Substitutions in a nanobody modelled against a Staphylococcus equorum DUF5776 domain

The nanobody covers a largely nonpolar surface of the DUF5776 domain-containing protein from Staphylococcus equorum, formed by short helices, a histidine-bearing loop and strands carrying aromatic, aliphatic and acidic side chains. All structures and binding changes described here come from computer prediction, not from measurement.

Target sequence: MTADKAFVTEINLNKIEGYVSHIPKSVEVIKKCKLYETISFNNDPIKTLKPGMTLDIVDLAFTDKLTPRLKTSDGYYLTANEKFVDIIN

Starting nanobody sequence: QVQLVESGGGLVQAGGTLKLSCAASGSISIILFMAWYRQAPGKQRELVASILINGNIYYADSVKGRFTISKDNAENTLYLRMNSLKPEDTAVYYCKAIIYRSGGAFDYWGQGTQVTVSS

Here is the predicted structure of the unmutated complex.
Amino acid sequence: MTADKAFVTEINLNKIEGYVSHIPKSVEVIKKCKLYETISFNNDPIKTLKPGMTLDIVDLAFTDKLTPRLKTSDGYYLTANEKFVDIIN
Amino acid sequence: QVQLVESGGGLVQAGGTLKLSCAASGSISIILFMAWYRQAPGKQRELVASILINGNIYYADSVKGRFTISKDNAENTLYLRMNSLKPEDTAVYYCKAIIYRSGGAFDYWGQGTQVTVSS
């Protein structure tokens, strides 16, 4: 087992539980959250997202700790946590 | 460098079965996400089925109950067993992987394999 595989095992895959687990075409915001320019959310958010807003999704991204993030068609990132977003399609 | 190679496509009669394979090779550390997409002529590429590293599986509504995605972690190979094939399943099928490597997680795509279902 390489060091990278051991690292993933030690982080525990259940940290991904409750996150969007595929790449939908779009999501609806169901709880207030924020839109960021970076995967790590380490900059000021560019926008507050309110329930009812929809966003077009083009990919999943992963932080250094392997937290999934949704990548929008405009190149921004938001939480993939299912408490904040619902998959439309 | 990472390479994804699909195989198992071909011509099959409606109602038939095919099994696609996608072998990942090269400098592979950790595969975070693997998926099958398809693109029919004149249509947008669509997600067919996927597996996330935690084992969560997704199927598009159009293939649920007919297609089964699976992965062999020891061989870094993704499979798609396609049963009860219909003419509307005709498409080029593409393998996608998101793989953790030094410098982060990166997208990789295969070249695709043609599936043709005759009526």

Numbering runs sequentially along each chain and follows no antibody scheme. Each variant is made from, and compared with, the reference, meaning the best design up to that point.

Variant Y58V shows greatly diminished predicted binding. In the reference, CDR2 Tyr58 lies against His22 in the target loop, whereas the valine variant cannot be placed reliably. A short, branched side chain probably cannot replace the broad ring surface offered to the histidine.

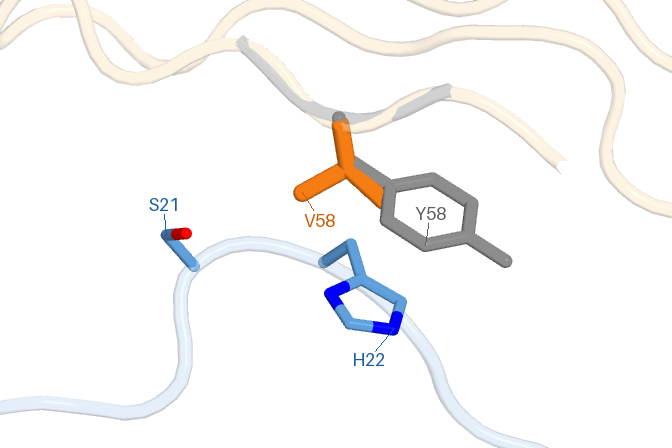
Y58V overlaid on the reference pose near target Ser21 and His22, with the old side chain gray, the new one orange and target residues blue. Only one of the repeated predictions is pictured each time, with dashes for its possible hydrogen bonds; the discussion ignores those that don't recur across predictions.

The I53W variant is predicted to associate far less readily than the reference. CDR2 Ile53 meets Leu13 on a target helix, and with tryptophan no dependable complex emerges. The indole may be too bulky for this aliphatic contact.

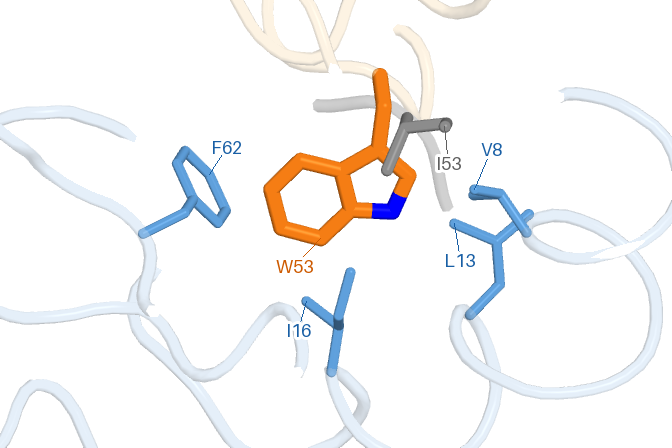
I53W beside target Val8, Leu13, Ile16 and Phe62.

The L52A variant's computed affinity decreases sharply. CDR2 Leu52 bridges target Ser21 and Phe62, and truncation leaves the binding mode uncertain. Alanine presumably lacks the reach to fill the space between loop and strand.

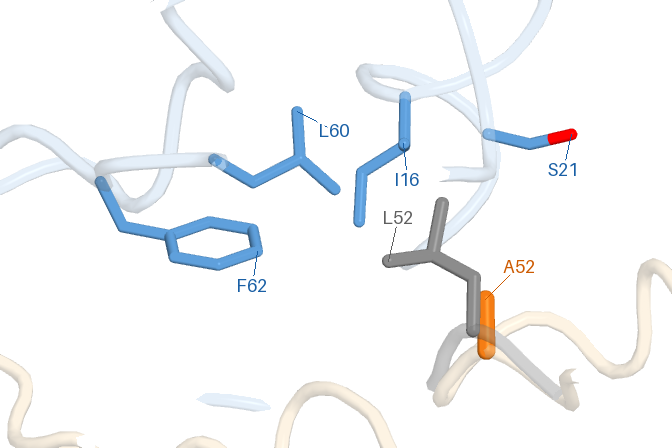
L52A overlaid on the reference pose near target Ile16, Ser21, Leu60 and Phe62.

With L32N, the binder is expected to bind much less avidly. CDR1 Leu32 rests on target Phe62 and Leu66, while the asparagine variant has no well-defined placement. The side chains are similar in size, which suggests that this nonpolar patch disfavors a polar amide.

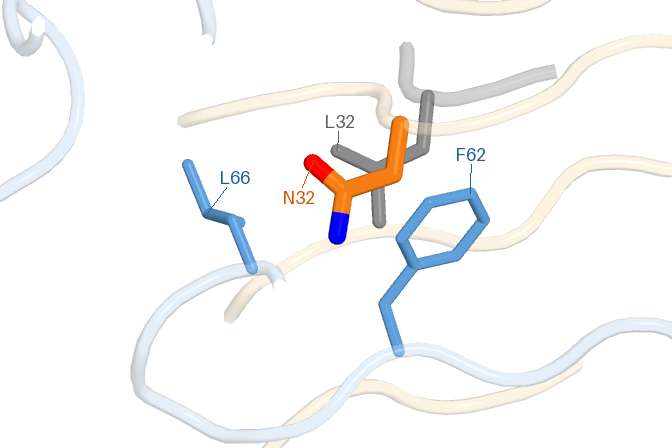
L32N beside target Phe62 and Leu66.

Variant A105S shows greatly enhanced predicted binding. CDR3 Ala105 already touches target Phe62; serine keeps that contact and adds a hydrogen bond to the Phe62 backbone. Binder Tyr100 also gains contact with target Asp64. A small hydroxyl plausibly anchors CDR3 to the strand without crowding it. This variant becomes the reference.

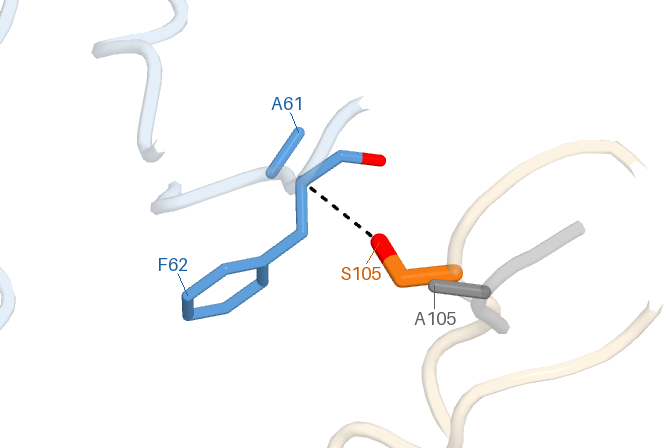
A105S beside target Ala61 and Phe62.

The Y100M variant is predicted to associate more readily than the reference, and is carried forward. Methionine at this CDR3 position meets target Asp64 and Leu66, as tyrosine does, while binder Leu32 loses contact with Leu66. The flexible chain may fit more easily, but the contacts do not explain the gain.

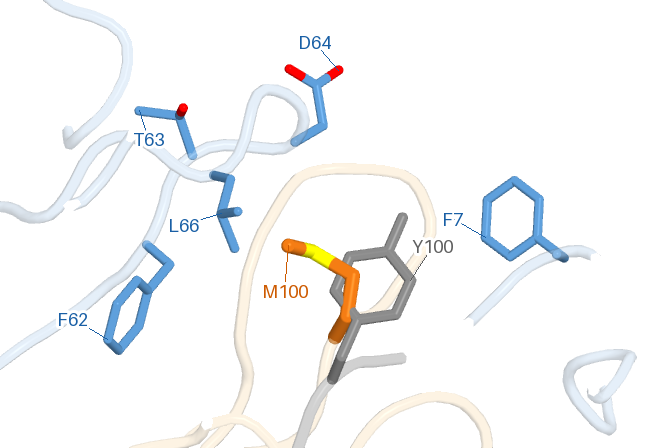
Y100M beside target Phe62, Thr63, Asp64 and Leu66.

The Y58L variant's computed affinity decreases. Leucine still reaches target His22, and binder Asn56 gains a hydrogen bond to target Ser21, but binder Ile30 and Leu47 lose target Ile11 and Ile23, respectively. Leucine costs less than valine did, consistent with a need for reach and, ideally, a flat ring.

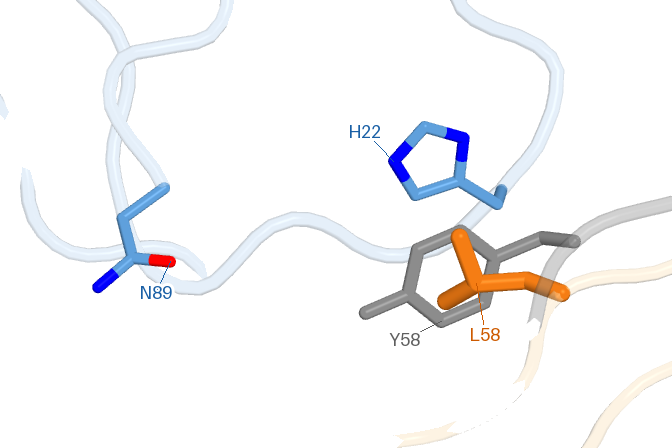
Y58L beside target His22 and Asn89.

With D107A, the binder is expected to bind about as before. CDR3 Asp107 sits near the like-charged target Asp59, which alanine only grazes. Removing the presumed repulsion brings no evident benefit by itself, and the reference keeps its aspartate.

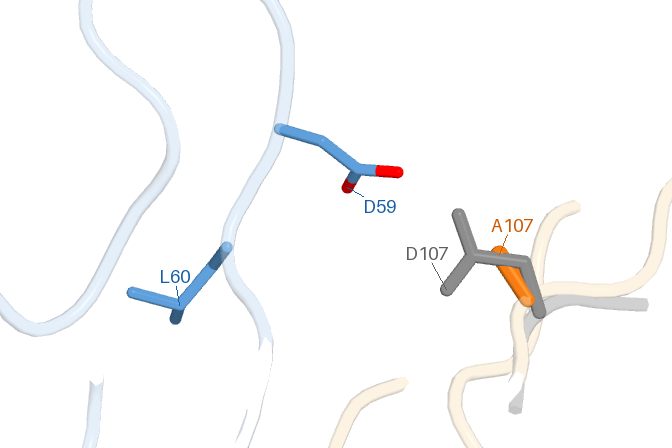
D107A beside target Asp59 and Leu60.

Variant I98V shows diminished predicted binding. CDR3 Ile98 spans target Leu60 and Phe62, whereas valine reaches only Phe62. Although binder Phe33 gains contact with target His22, isoleucine's extra carbon appears to matter for covering the strand.

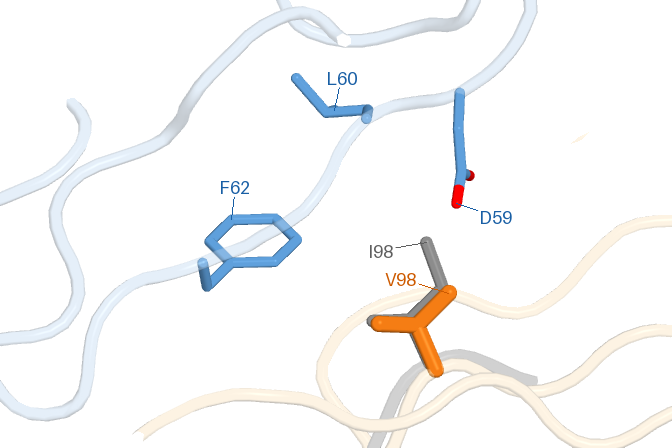
I98V beside target Asp59, Leu60 and Phe62.

The I30T variant is predicted to associate about as readily as the reference and is not adopted. CDR1 Ile30 touches target Val8 and Ile11, while threonine makes no persistent contact. This patch therefore seems to contribute little.

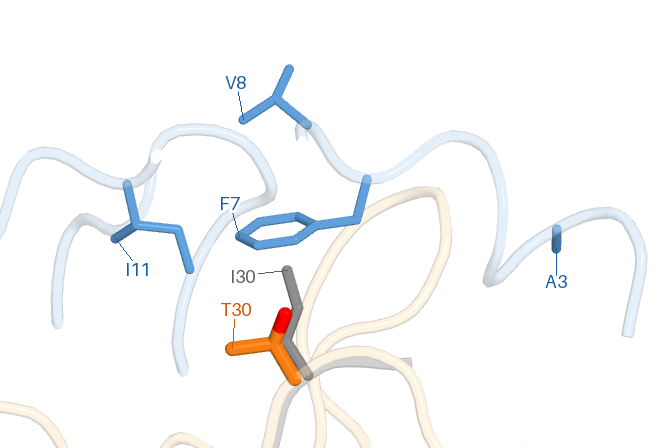
I30T beside target Phe7, Val8 and Ile11.

The I53V variant's computed affinity is maintained. Valine preserves the contact with target Leu13, and binder Asn56 gains one with target Ser21. The site apparently accepts a smaller aliphatic residue, unlike the bulky tryptophan. The reference retains isoleucine.

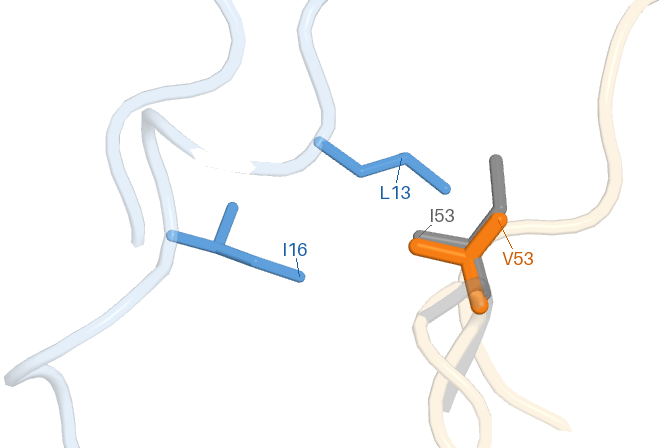
I53V beside target Leu13 and Ile16.

With S50H, the binder is expected to bind much less avidly. CDR2 Ser50 only brushes target His22. Histidine presses against it, but the binder shifts, separating its Leu47 from target Ile23 and its Leu52 from target Ser21. The added ring probably wedges the surfaces apart.

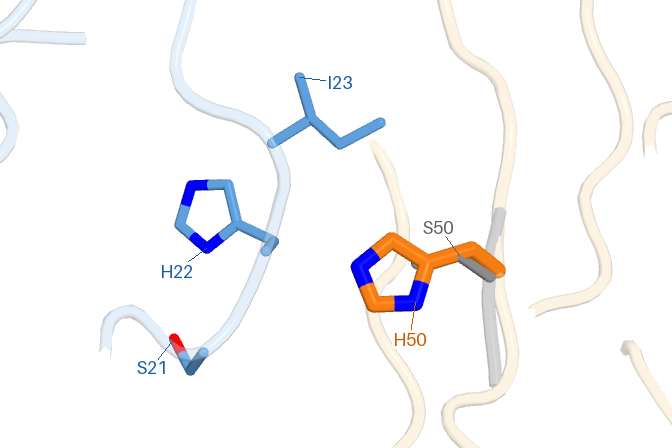
S50H beside target Ser21, His22 and Ile23.

Variant S105K shows greatly diminished predicted binding. In the reference, Ser105 lies against target Phe62 and hydrogen-bonds to its backbone through both side chain and main chain. Lysine yields no reliable complex, suggesting that a long, charged residue cannot fit where the backbones approach so closely.

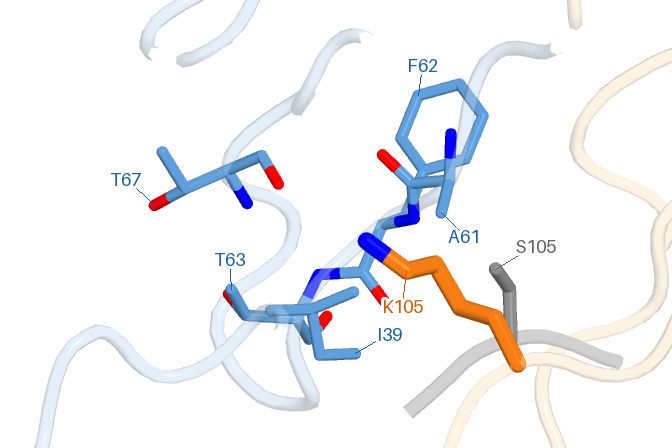
S105K overlaid on the reference pose near target Ala61, Phe62 and Thr63.

The F33L/R101G/D107S variant is predicted to associate more readily than the reference, and replaces it. In CDR3, Ser107 turns the like-charge pairing with target Asp59 into a hydrogen bond, while position 101 has no lasting contact as arginine or glycine. In CDR1, Leu33 only skims target Ile23 and Leu60, which phenylalanine contacts firmly. Binder Tyr58 gains target Asn89 and binder Lys96 gains target Ile23, while binder Leu47, Leu52 and Met100 lose target Ile23, Phe62 and Leu66, respectively. The hydrogen bond is a plausible contributor, but no substitution can be credited separately.

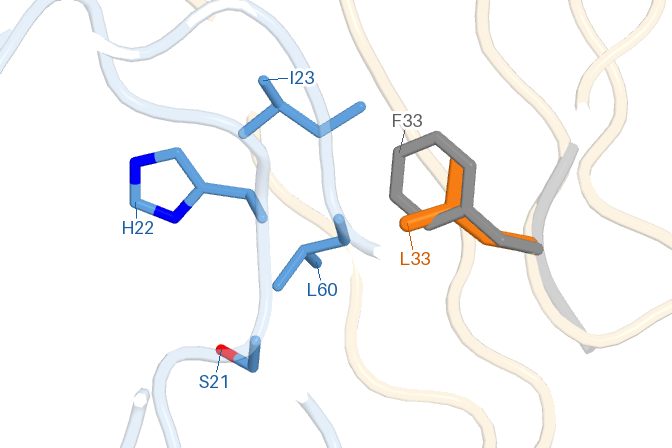
F33L beside target Ser21, His22, Ile23 and Leu60.

The I31L/L33G/Y58F variant's computed affinity decreases sharply. CDR1 position 31 stays clear of the target, Gly33 gives up leucine's light contacts, and Phe58 keeps target His22 but loses Asn89. The binder shifts, and its Leu47, Leu52 and Lys96 part from target His22, Ile16 and Ile23, respectively. A cavity at position 33 or the missing hydroxyl at 58 could contribute, but the effects are not separable.

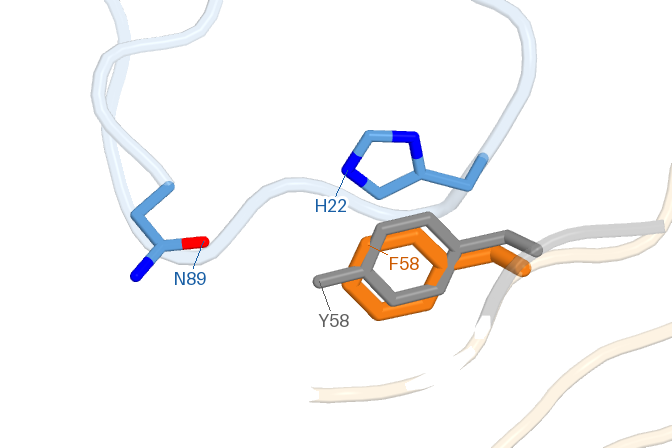
Y58F beside target His22 and Asn89.

With N54L/K96H/S107F, the binder is expected to bind much less avidly. CDR3 His96 replaces lysine's salt bridge to target Asp59 with a hydrogen bond. Phe107 spreads over target Asp59, Leu60, Ala61 and Lys71 but forfeits serine's hydrogen bond. CDR2 Leu54 keeps target Ile16 and trades Leu13 for Val8, and other nonpolar contacts rearrange. Weaker polar pairing with Asp59 may outweigh the added surface, although no single substitution is isolated.

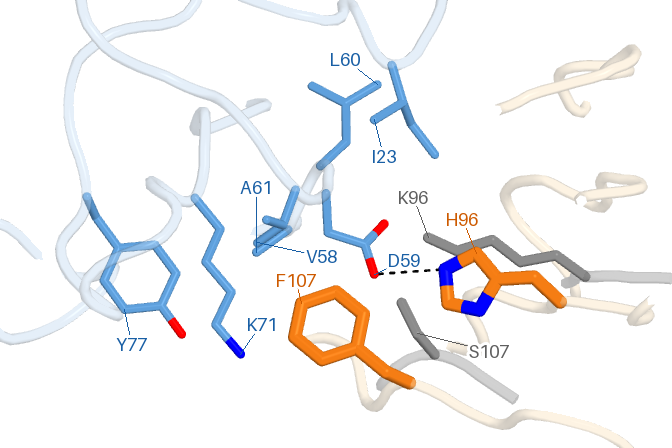
S107F/K96H beside target Ile23, Asp59, Leu60, Ala61 and Lys71.

Variant I53V, now made from the updated reference, shows preserved predicted binding. Valine again holds the contact with target Leu13, supporting the view that either aliphatic residue suffices. Isoleucine remains in place.

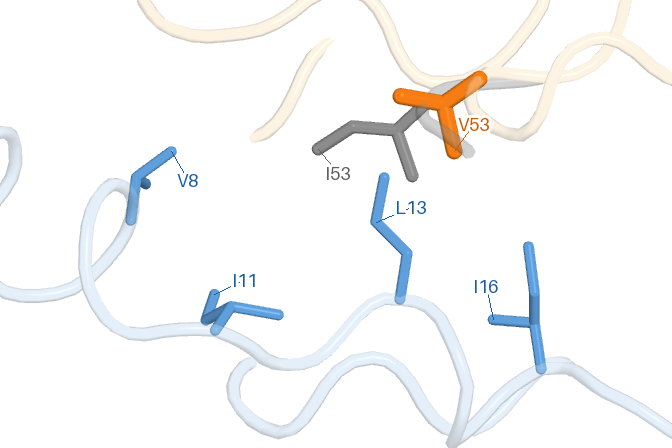
I53V beside target Val8, Ile11, Leu13 and Ile16.

The Y58G variant is predicted to associate far less readily than the reference. Glycine abandons tyrosine's contacts with target His22 and Asn89, and binder Leu47 and Lys96 lose target His22 and Ile23, respectively. New contacts from binder Leu33 to target Ile23 and from Leu52 to Phe62 do not compensate. As with valine and leucine, the ring appears hard to replace.

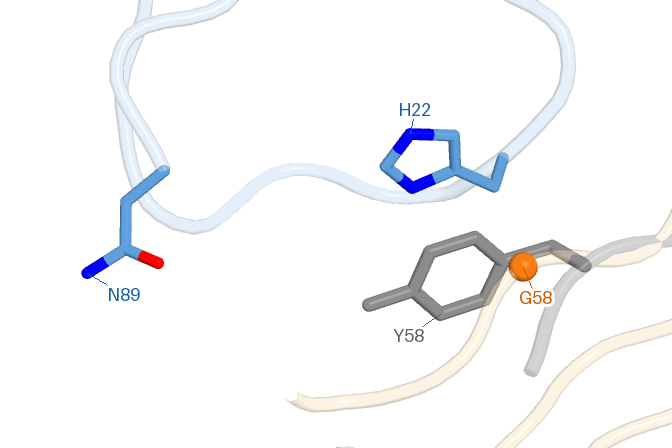
Y58G beside target His22 and Asn89.

The best design overall carries F33L/Y100M/R101G/A105S/D107S. Its interface is modelled with confidence, and its predicted binding is far stronger than that of the starting nanobody.

Final nanobody sequence: QVQLVESGGGLVQAGGTLKLSCAASGSISIILLMAWYRQAPGKQRELVASILINGNIYYADSVKGRFTISKDNAENTLYLRMNSLKPEDTAVYYCKAIIMGSGGSFSYWGQGTQVTVSS

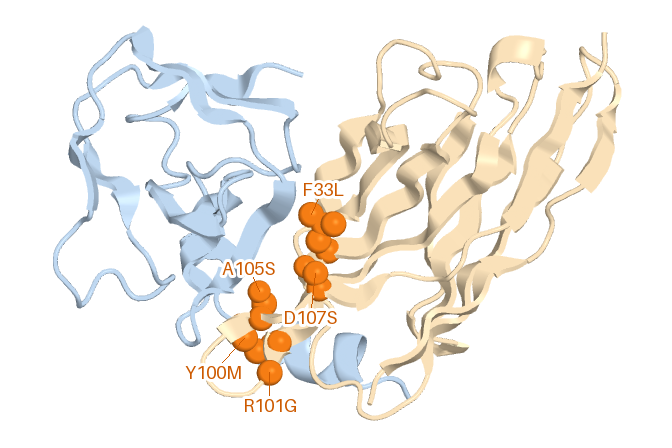
The final complex, with the target pale blue, the binder pale orange and side chains that differ from the start as orange spheres.

The predictions favor a binder that covers target Leu60 and Phe62 with aliphatic side chains, Leu32 and Ile98, and places a small hydrogen-bonding residue, Ser105, against the Phe62 backbone. At the target loop they favor Tyr58 on His22 and Leu52 beside Ser21, with a small residue at binder position 50. Target Asp59 is paired with binder Lys96 and Ser107, although neither is tested alone. Methionine is preferred to tyrosine at binder position 100, near target Asp64, while isoleucine or valine serves at 53, and position 30 tolerates threonine. The changes to avoid are added bulk at binder positions 50, 53 and 105, a polar amide at 32, shortening at 52 or 98, and loss of the ring at 58.